Recognition of a HicA family toxin by an antibody Fv

The target is a bacterial HicA family toxin, part of a type II toxin-antitoxin system. The site considered here combines a loop near its N-terminus, a central loop and nearby helices, and it carries both positive and negative charges.

Target sequence: MTRLPRVTGRELVGALQRAGYRLTHIRGSHHYLRRGEGPGLVVVPVHGNRDLPTGTLRAILRQAGIAPELLLPRMLAWRGASTQRCR

Starting antibody Fv: VH: EVQLVQSGAEVKKPGESLKISCKGSGYTFTESSIGWVRQMPGKGLEWMGDIRLYSFSTTYSEKFKVQVTISADKSISTAYLQWSSLKASDTAMYYCARRHLIYDEDDPDAFDYWGQGTLVTVSS VL: DIVMTQTPLSLSVTPGQPASISCRSSQSLLDDDGDNYLHWYLQKPGQSPQLLIYKASNRFSGVPDRFSGSGSGTDFTLKISRVEAEDVGVYYCSQNYYSPWTFGQGTKVEIK

Computed backbone of the complex, before any changes:
Amino acid sequence: MTRLPRVTGRELVGALQRAGYRLTHIRGSHHYLRRGEGPGLVVVPVHGNRDLPTGTLRAILRQAGIAPELLLPRMLAWRGASTQRCR
Amino acid sequence: EVQLVQSGAEVKKPGESLKISCKGSGYTFTESSIGWVRQMPGKGLEWMGDIRLYSFSTTYSEKFKVQVTISADKSISTAYLQWSSLKASDTAMYYCARRHLIYDEDDPDAFDYWGQGTLVTVSS
Amino acid sequence: DIVMTQTPLSLSVTPGQPASISCRSSQSLLDDDGDNYLHWYLQKPGQSPQLLIYKASNRFSGVPDRFSGSGSGTDFTLKISRVEAEDVGVYYCSQNYYSPWTFGQGTKVEIK
């Protein structure tokens, strides 16, 4: 069974930016991200602190080329620093 | 077995600071969020906010946003609720509660385990 | 804020008889995947709340099958098919679909 974390749209935008995506613009709740010159435009809906629906999250990860089972390890690695950042 | 153990009861005076704790065990702490729920004497439950442990993202109810700080130390599997200056109206029972953040077939997406509560008494 | 309205606020039940608690949300709690973000908790006297029913109708681990939940959108019901002495306490419905997350006022269930 794939260990897929529940993440908000805001958290996923942050994770994509750390993975080299650039936020190009925002329209309504939709945040548009692109990586380099590739055709891969990724769209993330951001609705405050609500978690992304599972199907939406899987679709975004597919578009971004991120294996679902690696999302949690990548999120933890990016946030694995000192507890002082929790303040 | 999942457990949340809270720090002991507190008796404080108005204006004093306070930091209460909630230690999680029996599960991978960083795969959860910890929420804080207030229950004033004889009253119902109020969600104050939470912290998502893998991202350290906090969310506050606007009612509590400027009154408390929610934080965590993942190295000791502990979340905190903190006041810089207590008021008599802060007298209440404070619960921490877990929400599991790893999707699975039986995922409640709800507060599935609760701490025993920390009674905070602020007397003027 | 989403208002969660419980009825009745107090319920006195003869042991072995059924009980029913209604919860109404001021806005729909149904997501695009068909899940209702409505949960039921029991707070027994002197204890912490405990999860009974999640996502409207799913019994949490260890919860007796005399407890059942139903409803969708804005109207939800918790039923206890035969109330036992250990079921006394305050029942809360709660939503975690909109921030801030909110609870109903509570329904106190006691034995006649």

All structures and binding outcomes here are computed predictions, not measurements. Antibody residues are marked HC (heavy chain) or LC (light chain), and unmarked residues belong to the toxin. Numbering is sequential along each chain. Each step edits the working design, the best so far, and is compared with it.

Step 1 is HC T59S + HC L101H. HC Thr59 hydrogen-bonds to Asn49, while HC Leu101, in CDR-H3, lies against Arg6 and pairs with its backbone. Predicted binding is reduced, and the edits are dropped. The variant has no reliable placement, though histidine may fit less well than leucine along the arginine's hydrocarbon stem.

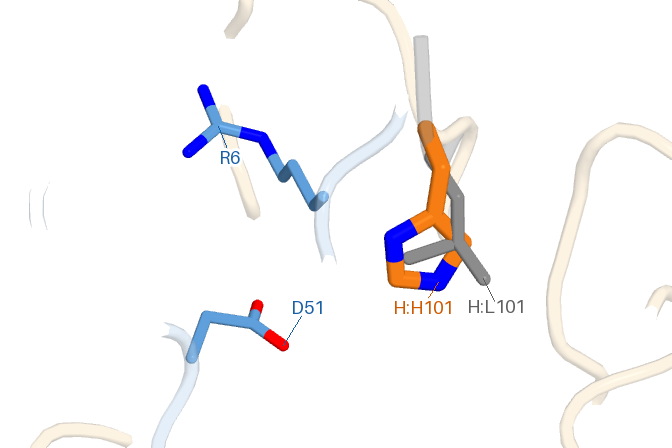
HC L101H overlaid on the earlier pose, with the old side chain gray, the new one orange, and toxin Arg6 and Asp51 blue. In every panel, a dashed line is a polar contact in that particular model; a bond that most other predictions lack is treated as absent in the text.

Step 2 combines HC F56L + HC I102Y + LC Y98W. HC Phe56 touches Cys86, HC Ile102 rests against Arg3, Pro5 and Leu72, and LC Tyr98 grazes Arg50. The variant underperforms in silico and is set aside. Its binding geometry is uncertain, so contacts cannot explain the loss.

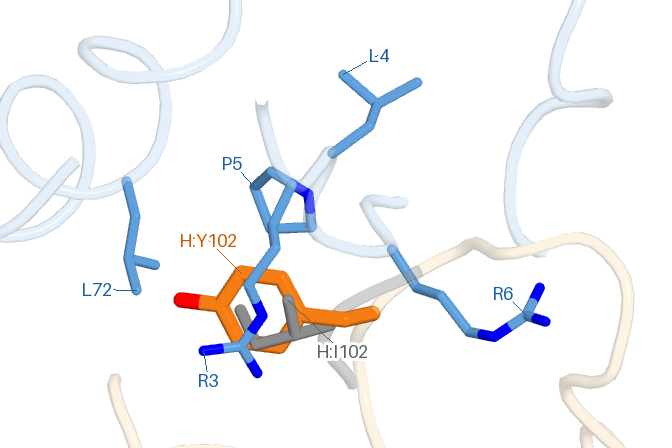
HC I102Y beside toxin Arg3, Pro5 and Leu72.

Step 3 makes HC R52H + LC Y97D. HC Arg52, in CDR-H2, forms salt bridges with Glu11 and Asp51 and hydrogen-bonds to the Arg6 backbone. LC Tyr97 contacts Arg50. The pair is predicted to destabilize the complex. No dependable structure emerges, but histidine, shorter and mostly neutral, probably cannot span two carboxylates as arginine does.

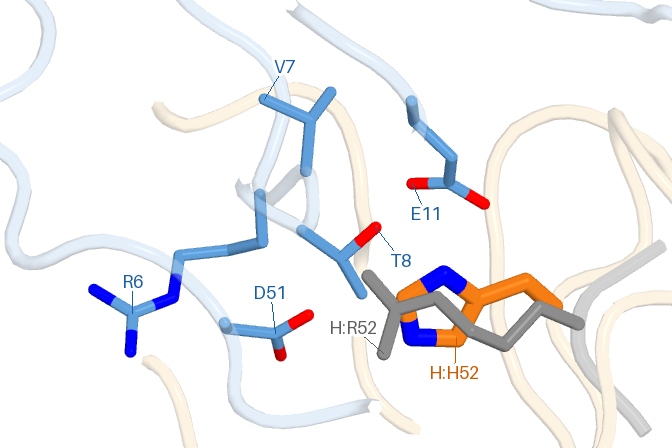
HC R52H with toxin Arg6, Glu11 and Asp51.

Step 4 is HC S55Q + HC R99E + LC Y97Q. HC Ser55 hydrogen-bonds to Glu11 and, through its backbone, to Arg79. HC Arg99 pairs with Asp51 close to Arg6, and LC Tyr97 meets Arg50. Predicted affinity decreases. The new contacts are unresolved, although reversing the charge beside Asp51 plausibly turns attraction into repulsion.

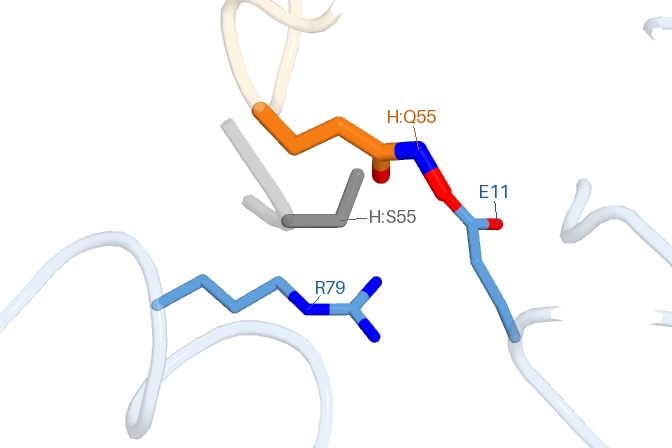
HC S55Q near toxin Glu11 and Arg79.

Step 5 introduces HC E105Y + HC D107E + LC K55Y. HC Glu105 has no persistent contact, HC Asp107 brushes Arg6, and LC Lys55 holds a positive charge near that same arginine. Predicted binding is reduced, with no trustworthy pose to show why. Any relief from removing the lysine appears to be outweighed.

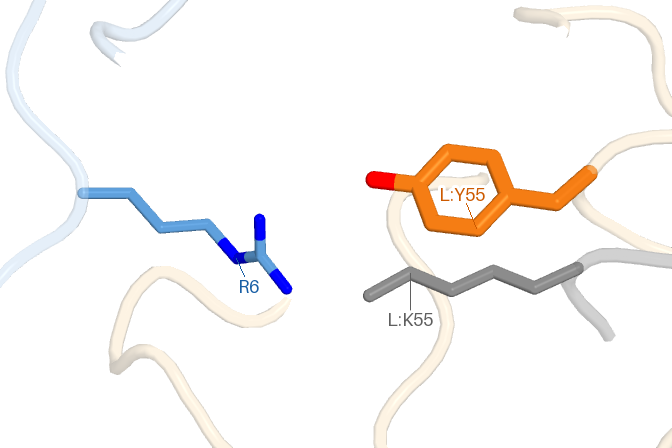
LC K55Y near toxin Arg6.

Step 6 tries HC Y103I + HC D104Y. HC Tyr103 pairs with the Leu4 backbone and leans on Leu4 and Arg6, whereas HC Asp104 has no regular partner. Predicted binding is essentially unchanged, so the starting design stays. HC Ile103 keeps those contacts and adds Thr54, and HC Tyr104 reaches Met1 and Arg3. The pose shifts, bringing CDR-L1 onto Pro53 but costing HC Tyr54 its packing against Val7, Glu11 and Leu72. Gains and losses may cancel.

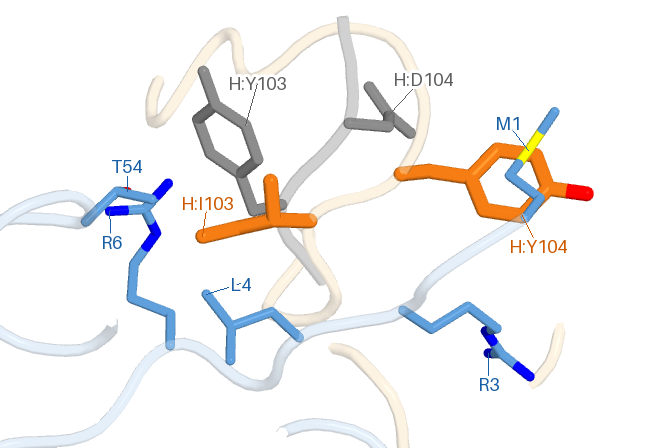
HC Y103I + HC D104Y with toxin Met1, Arg3, Leu4, Arg6 and Thr54.

Step 7, HC S55K + HC L101A, replaces the serine bonded to Glu11 and the leucine lying along Arg6. This combination underperforms in silico and cannot be placed with confidence. Alanine probably gives up packing, and lysine, despite complementing Glu11 in charge, may be too long for the position.

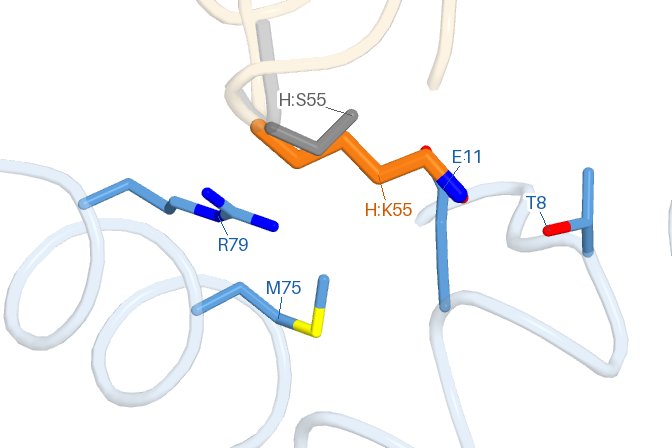
HC S55K overlaid on the earlier pose, near toxin Thr8, Glu11, Met75 and Arg79.

Step 8 is HC S55N + HC Y103Q + LC Y97Q. The original residues contact Glu11 and Arg79, Leu4 and Arg6, and Arg50, respectively. Predicted affinity decreases. The pose is uncertain, but exchanging two aromatic rings for flexible amides may sacrifice packing surface.

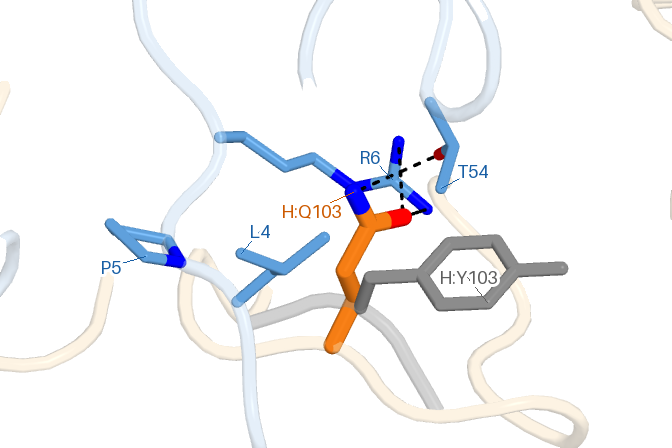
HC Y103Q beside toxin Leu4, Pro5, Arg6 and Thr54.

Step 9 makes HC D109N + LC Y98K. HC Asp109, in CDR-H3, forms a salt bridge with Arg6 but also sits near the negative Asp51. LC Tyr98, in CDR-L3, only skims Arg50. Predicted binding is greatly improved, and this becomes the working design. HC Asn109 still rests against Arg6, without the salt bridge or the repulsion, and LC Lys98 makes no lasting contact. Elsewhere, HC Arg52 gains Thr8, LC Asp33 gains Pro53, and HC Tyr54 gains Pro5 while losing its hydrogen bond to Glu11. A neutral amide may sit comfortably between opposite charges, but the gain could also come from the LC edit or the added packing.

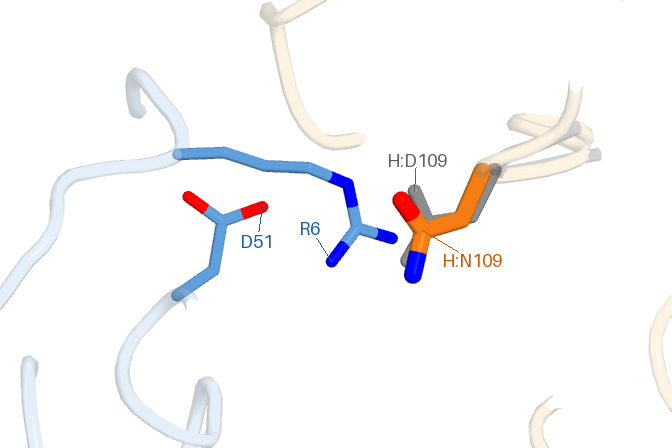
HC D109N with toxin Arg6 and Asp51.

Step 10 combines HC R52H + HC H100D + HC L101P. HC Arg52 bridges Glu11 and Asp51, HC His100 lightly touches Arg6, and HC Leu101 pairs with the Arg6 backbone. The edits are predicted to destabilize the complex severely and are discarded. No reliable pose remains. Likely causes include lost salt bridges and the proline, which lacks an amide hydrogen and constrains the backbone.

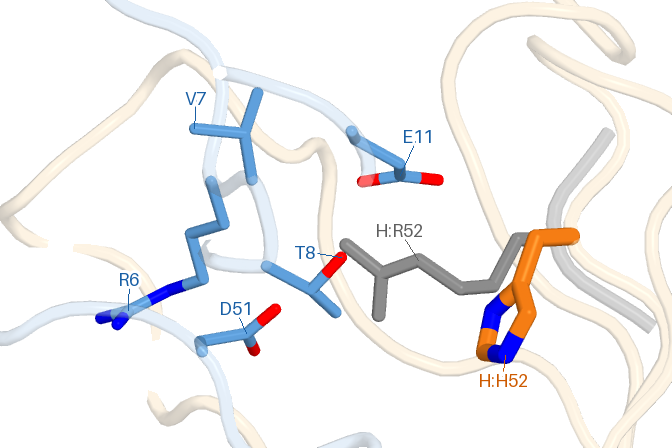
HC R52H overlaid on the earlier pose, near toxin Thr8, Glu11 and Asp51.

Step 11 is HC F56T + HC T59S + HC L101Q. HC Phe56 now has no stable contact, HC Thr59 bonds to Asn49, and HC Leu101 lies along Arg6. Predicted affinity decreases sharply, and the geometry is unresolved. As in step 1, a polar replacement for the leucine may pack poorly, although both steps also remove the threonine's methyl group.

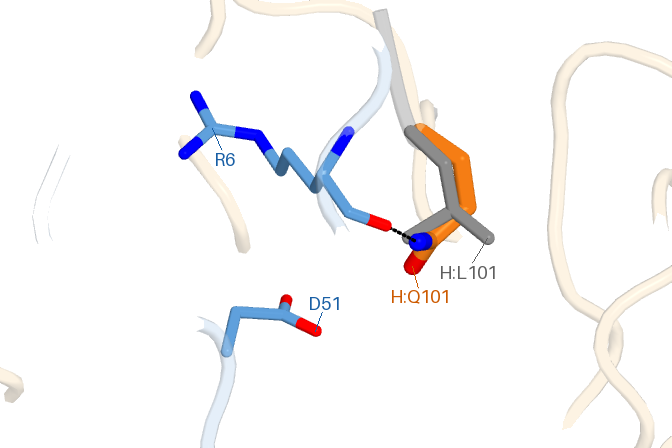
HC L101Q near toxin Arg6 and Asp51.

Step 12 introduces HC F56S + HC I102W + LC Y37K. HC Phe56 lacks a steady partner, HC Ile102 touches Arg3, Pro5 and Leu72, and LC Tyr37 grazes Asp51. The variant outperforms the working design in silico and replaces it. HC Trp102 lies against Arg3 and makes a backbone hydrogen bond to Arg6, while the other new residues make no consistent contact. HC Tyr103 gains packing with Arg6, LC Asp32 reaches Pro53 and LC Asp33 bonds to Thr54, though LC Tyr97 loses its bond to Arg50. An indole is a good partner for arginine and may contribute, but its effect is not isolated.

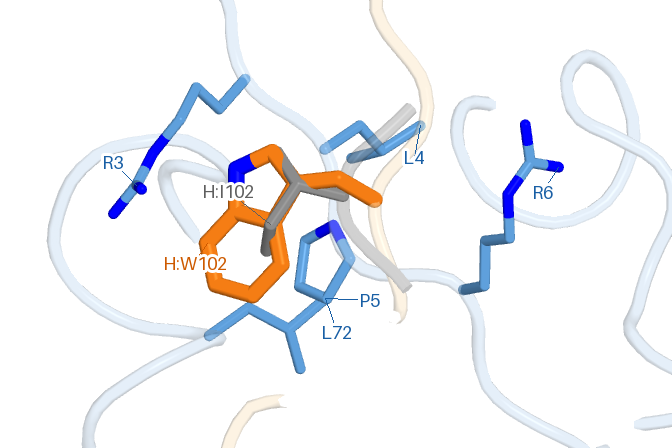
HC I102W beside toxin Arg3, Pro5, Arg6 and Leu72.

Step 13 tries HC S57A + HC R99Y + HC N109H. HC Ser57 brushes Asn49, HC Arg99 pairs with Asp51 near Arg6, and HC Asn109 rests on Arg6. Predicted binding is reduced, so the edits are dropped. HC Ala57 has no steady contact, HC Tyr99 scarcely reaches Arg6, and HC His109 keeps the Arg6 packing. Losing the Asp51 salt bridge probably costs more than is gained by easing repulsion with Arg6.

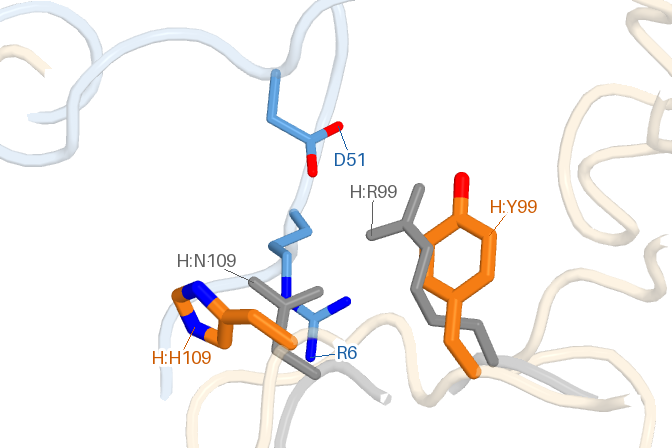
HC R99Y + HC N109H with toxin Arg6 and Asp51.

Step 14, HC R52H + HC W102Y, replaces the arginine that spans Glu11 and Asp51 and the tryptophan against Arg3. The variant underperforms by a wide margin in silico and has no dependable placement. Every variant carrying HC His52 has fared worse, which suggests that the salt bridges matter, although the edit never appears alone.

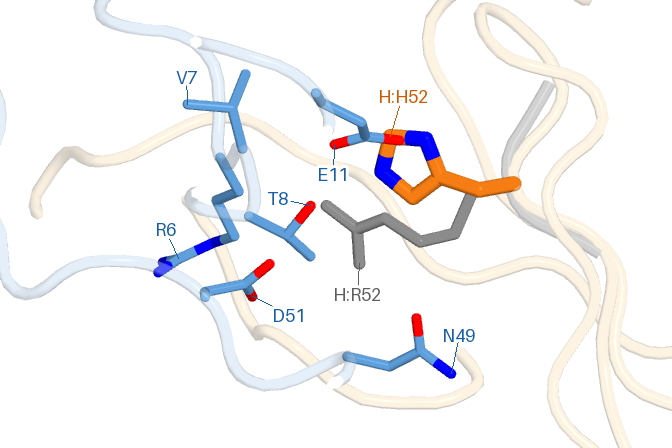
HC R52H overlaid on the earlier pose, near toxin Arg6, Glu11, Asn49 and Asp51.

Step 15 makes HC N109D + LC D32Y, at residues touching Arg6 and Pro53, respectively. Predicted affinity is about the same, and the working design stays. HC Asp109 recovers both the Arg6 salt bridge and the unfavorable approach to Asp51, while LC Tyr32 keeps Pro53. HC Tyr54 trades its Pro5 packing for a bond to the Arg6 backbone, and LC Lys37 comes near the like charge of Arg6. The opposing effects may balance, which cautions against crediting step 9 to the asparagine alone.

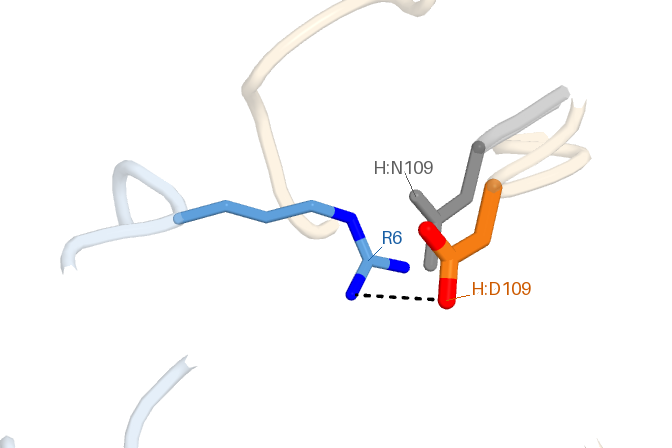
HC N109D beside toxin Arg6.

Step 16 is HC S55T + HC H100I + LC W101Y. HC Ser55 hydrogen-bonds to Glu11, HC His100 skims Arg6, and LC Trp101 has no persistent contact. The set is predicted to stabilize the complex and is carried forward. HC Thr55 keeps the Glu11 bond, while HC Ile100 and LC Tyr101 only graze Arg6 and Asn49, respectively. Elsewhere, HC Tyr103 reaches Leu57 and LC Tyr97 again bonds to Arg50. Contacts at the edited positions change little, so the benefit may come indirectly from how the loops settle.

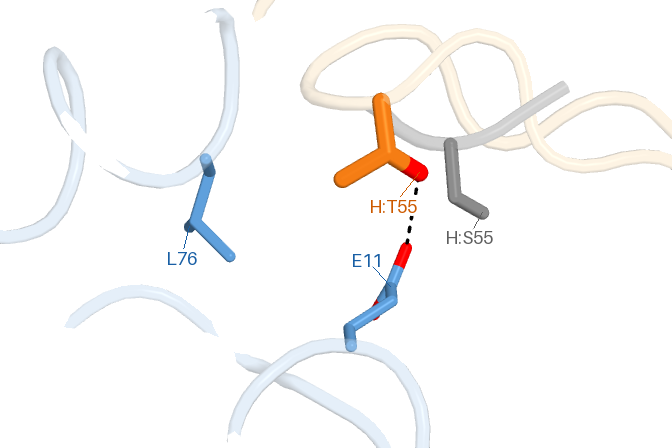
HC S55T near toxin Glu11 and Leu76.

Step 17 combines HC Y103I + LC D32W + LC D33V. HC Tyr103 now touches Leu4, Pro5, Arg6, Thr54 and Leu57 and bonds to the backbones of Leu4 and Leu52. Both LC aspartates contact Pro53, and LC Asp33 hydrogen-bonds to Thr54. Predicted binding is greatly reduced, and no reliable pose results. Valine cannot make the aspartate's side-chain hydrogen bonds, which may explain part of the loss. HC Y103I, tolerated with a different partner edit in step 6, may also cost more now that the tyrosine is more engaged.

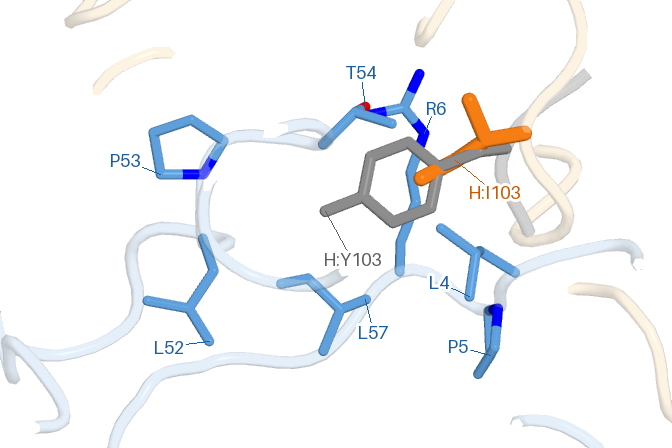
HC Y103I with toxin Leu4, Arg6, Leu52, Thr54 and Leu57.

The best design overall comes from step 16 and carries HC S55T + HC F56S + HC H100I + HC I102W + HC D109N + LC Y37K + LC Y98K + LC W101Y. It far outperforms the start in silico, with moderate confidence in its predicted interface.

Final sequence: VH: EVQLVQSGAEVKKPGESLKISCKGSGYTFTESSIGWVRQMPGKGLEWMGDIRLYTSSTTYSEKFKVQVTISADKSISTAYLQWSSLKASDTAMYYCARRILWYDEDDPNAFDYWGQGTLVTVSS VL: DIVMTQTPLSLSVTPGQPASISCRSSQSLLDDDGDNKLHWYLQKPGQSPQLLIYKASNRFSGVPDRFSGSGSGTDFTLKISRVEAEDVGVYYCSQNYKSPYTFGQGTKVEIK

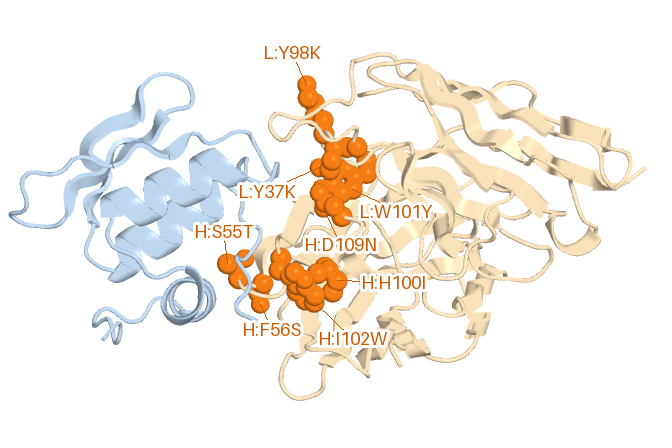
The whole final complex, with the toxin pale blue, the antibody pale orange and side chains that differ from the start as orange spheres.

The predictions favor a binder whose CDR-H3 pairs with the backbone of toxin Leu4 and Arg6 and covers that loop with nonpolar and aromatic side chains: HC Leu101 along Arg6, HC Trp102 against Arg3, and HC Tyr103 reaching across to Thr54 and Leu57. They favor long cations, HC Arg52 and HC Arg99, at the acidic patch of Glu11 and Asp51, and a small hydroxyl residue at HC position 55 for Glu11. LC Asp33 and LC Tyr97 add hydrogen bonds to Thr54 and Arg50, while HC position 109, between opposite charges, appears to accept asparagine or aspartate.

Because edits always come in groups, these preferences are inferences. The predictions argue against replacing either arginine, putting a polar residue, alanine or proline at HC position 101, placing a longer side chain at HC position 55, or removing HC Tyr103 together with the CDR-L1 aspartates that contact Pro53.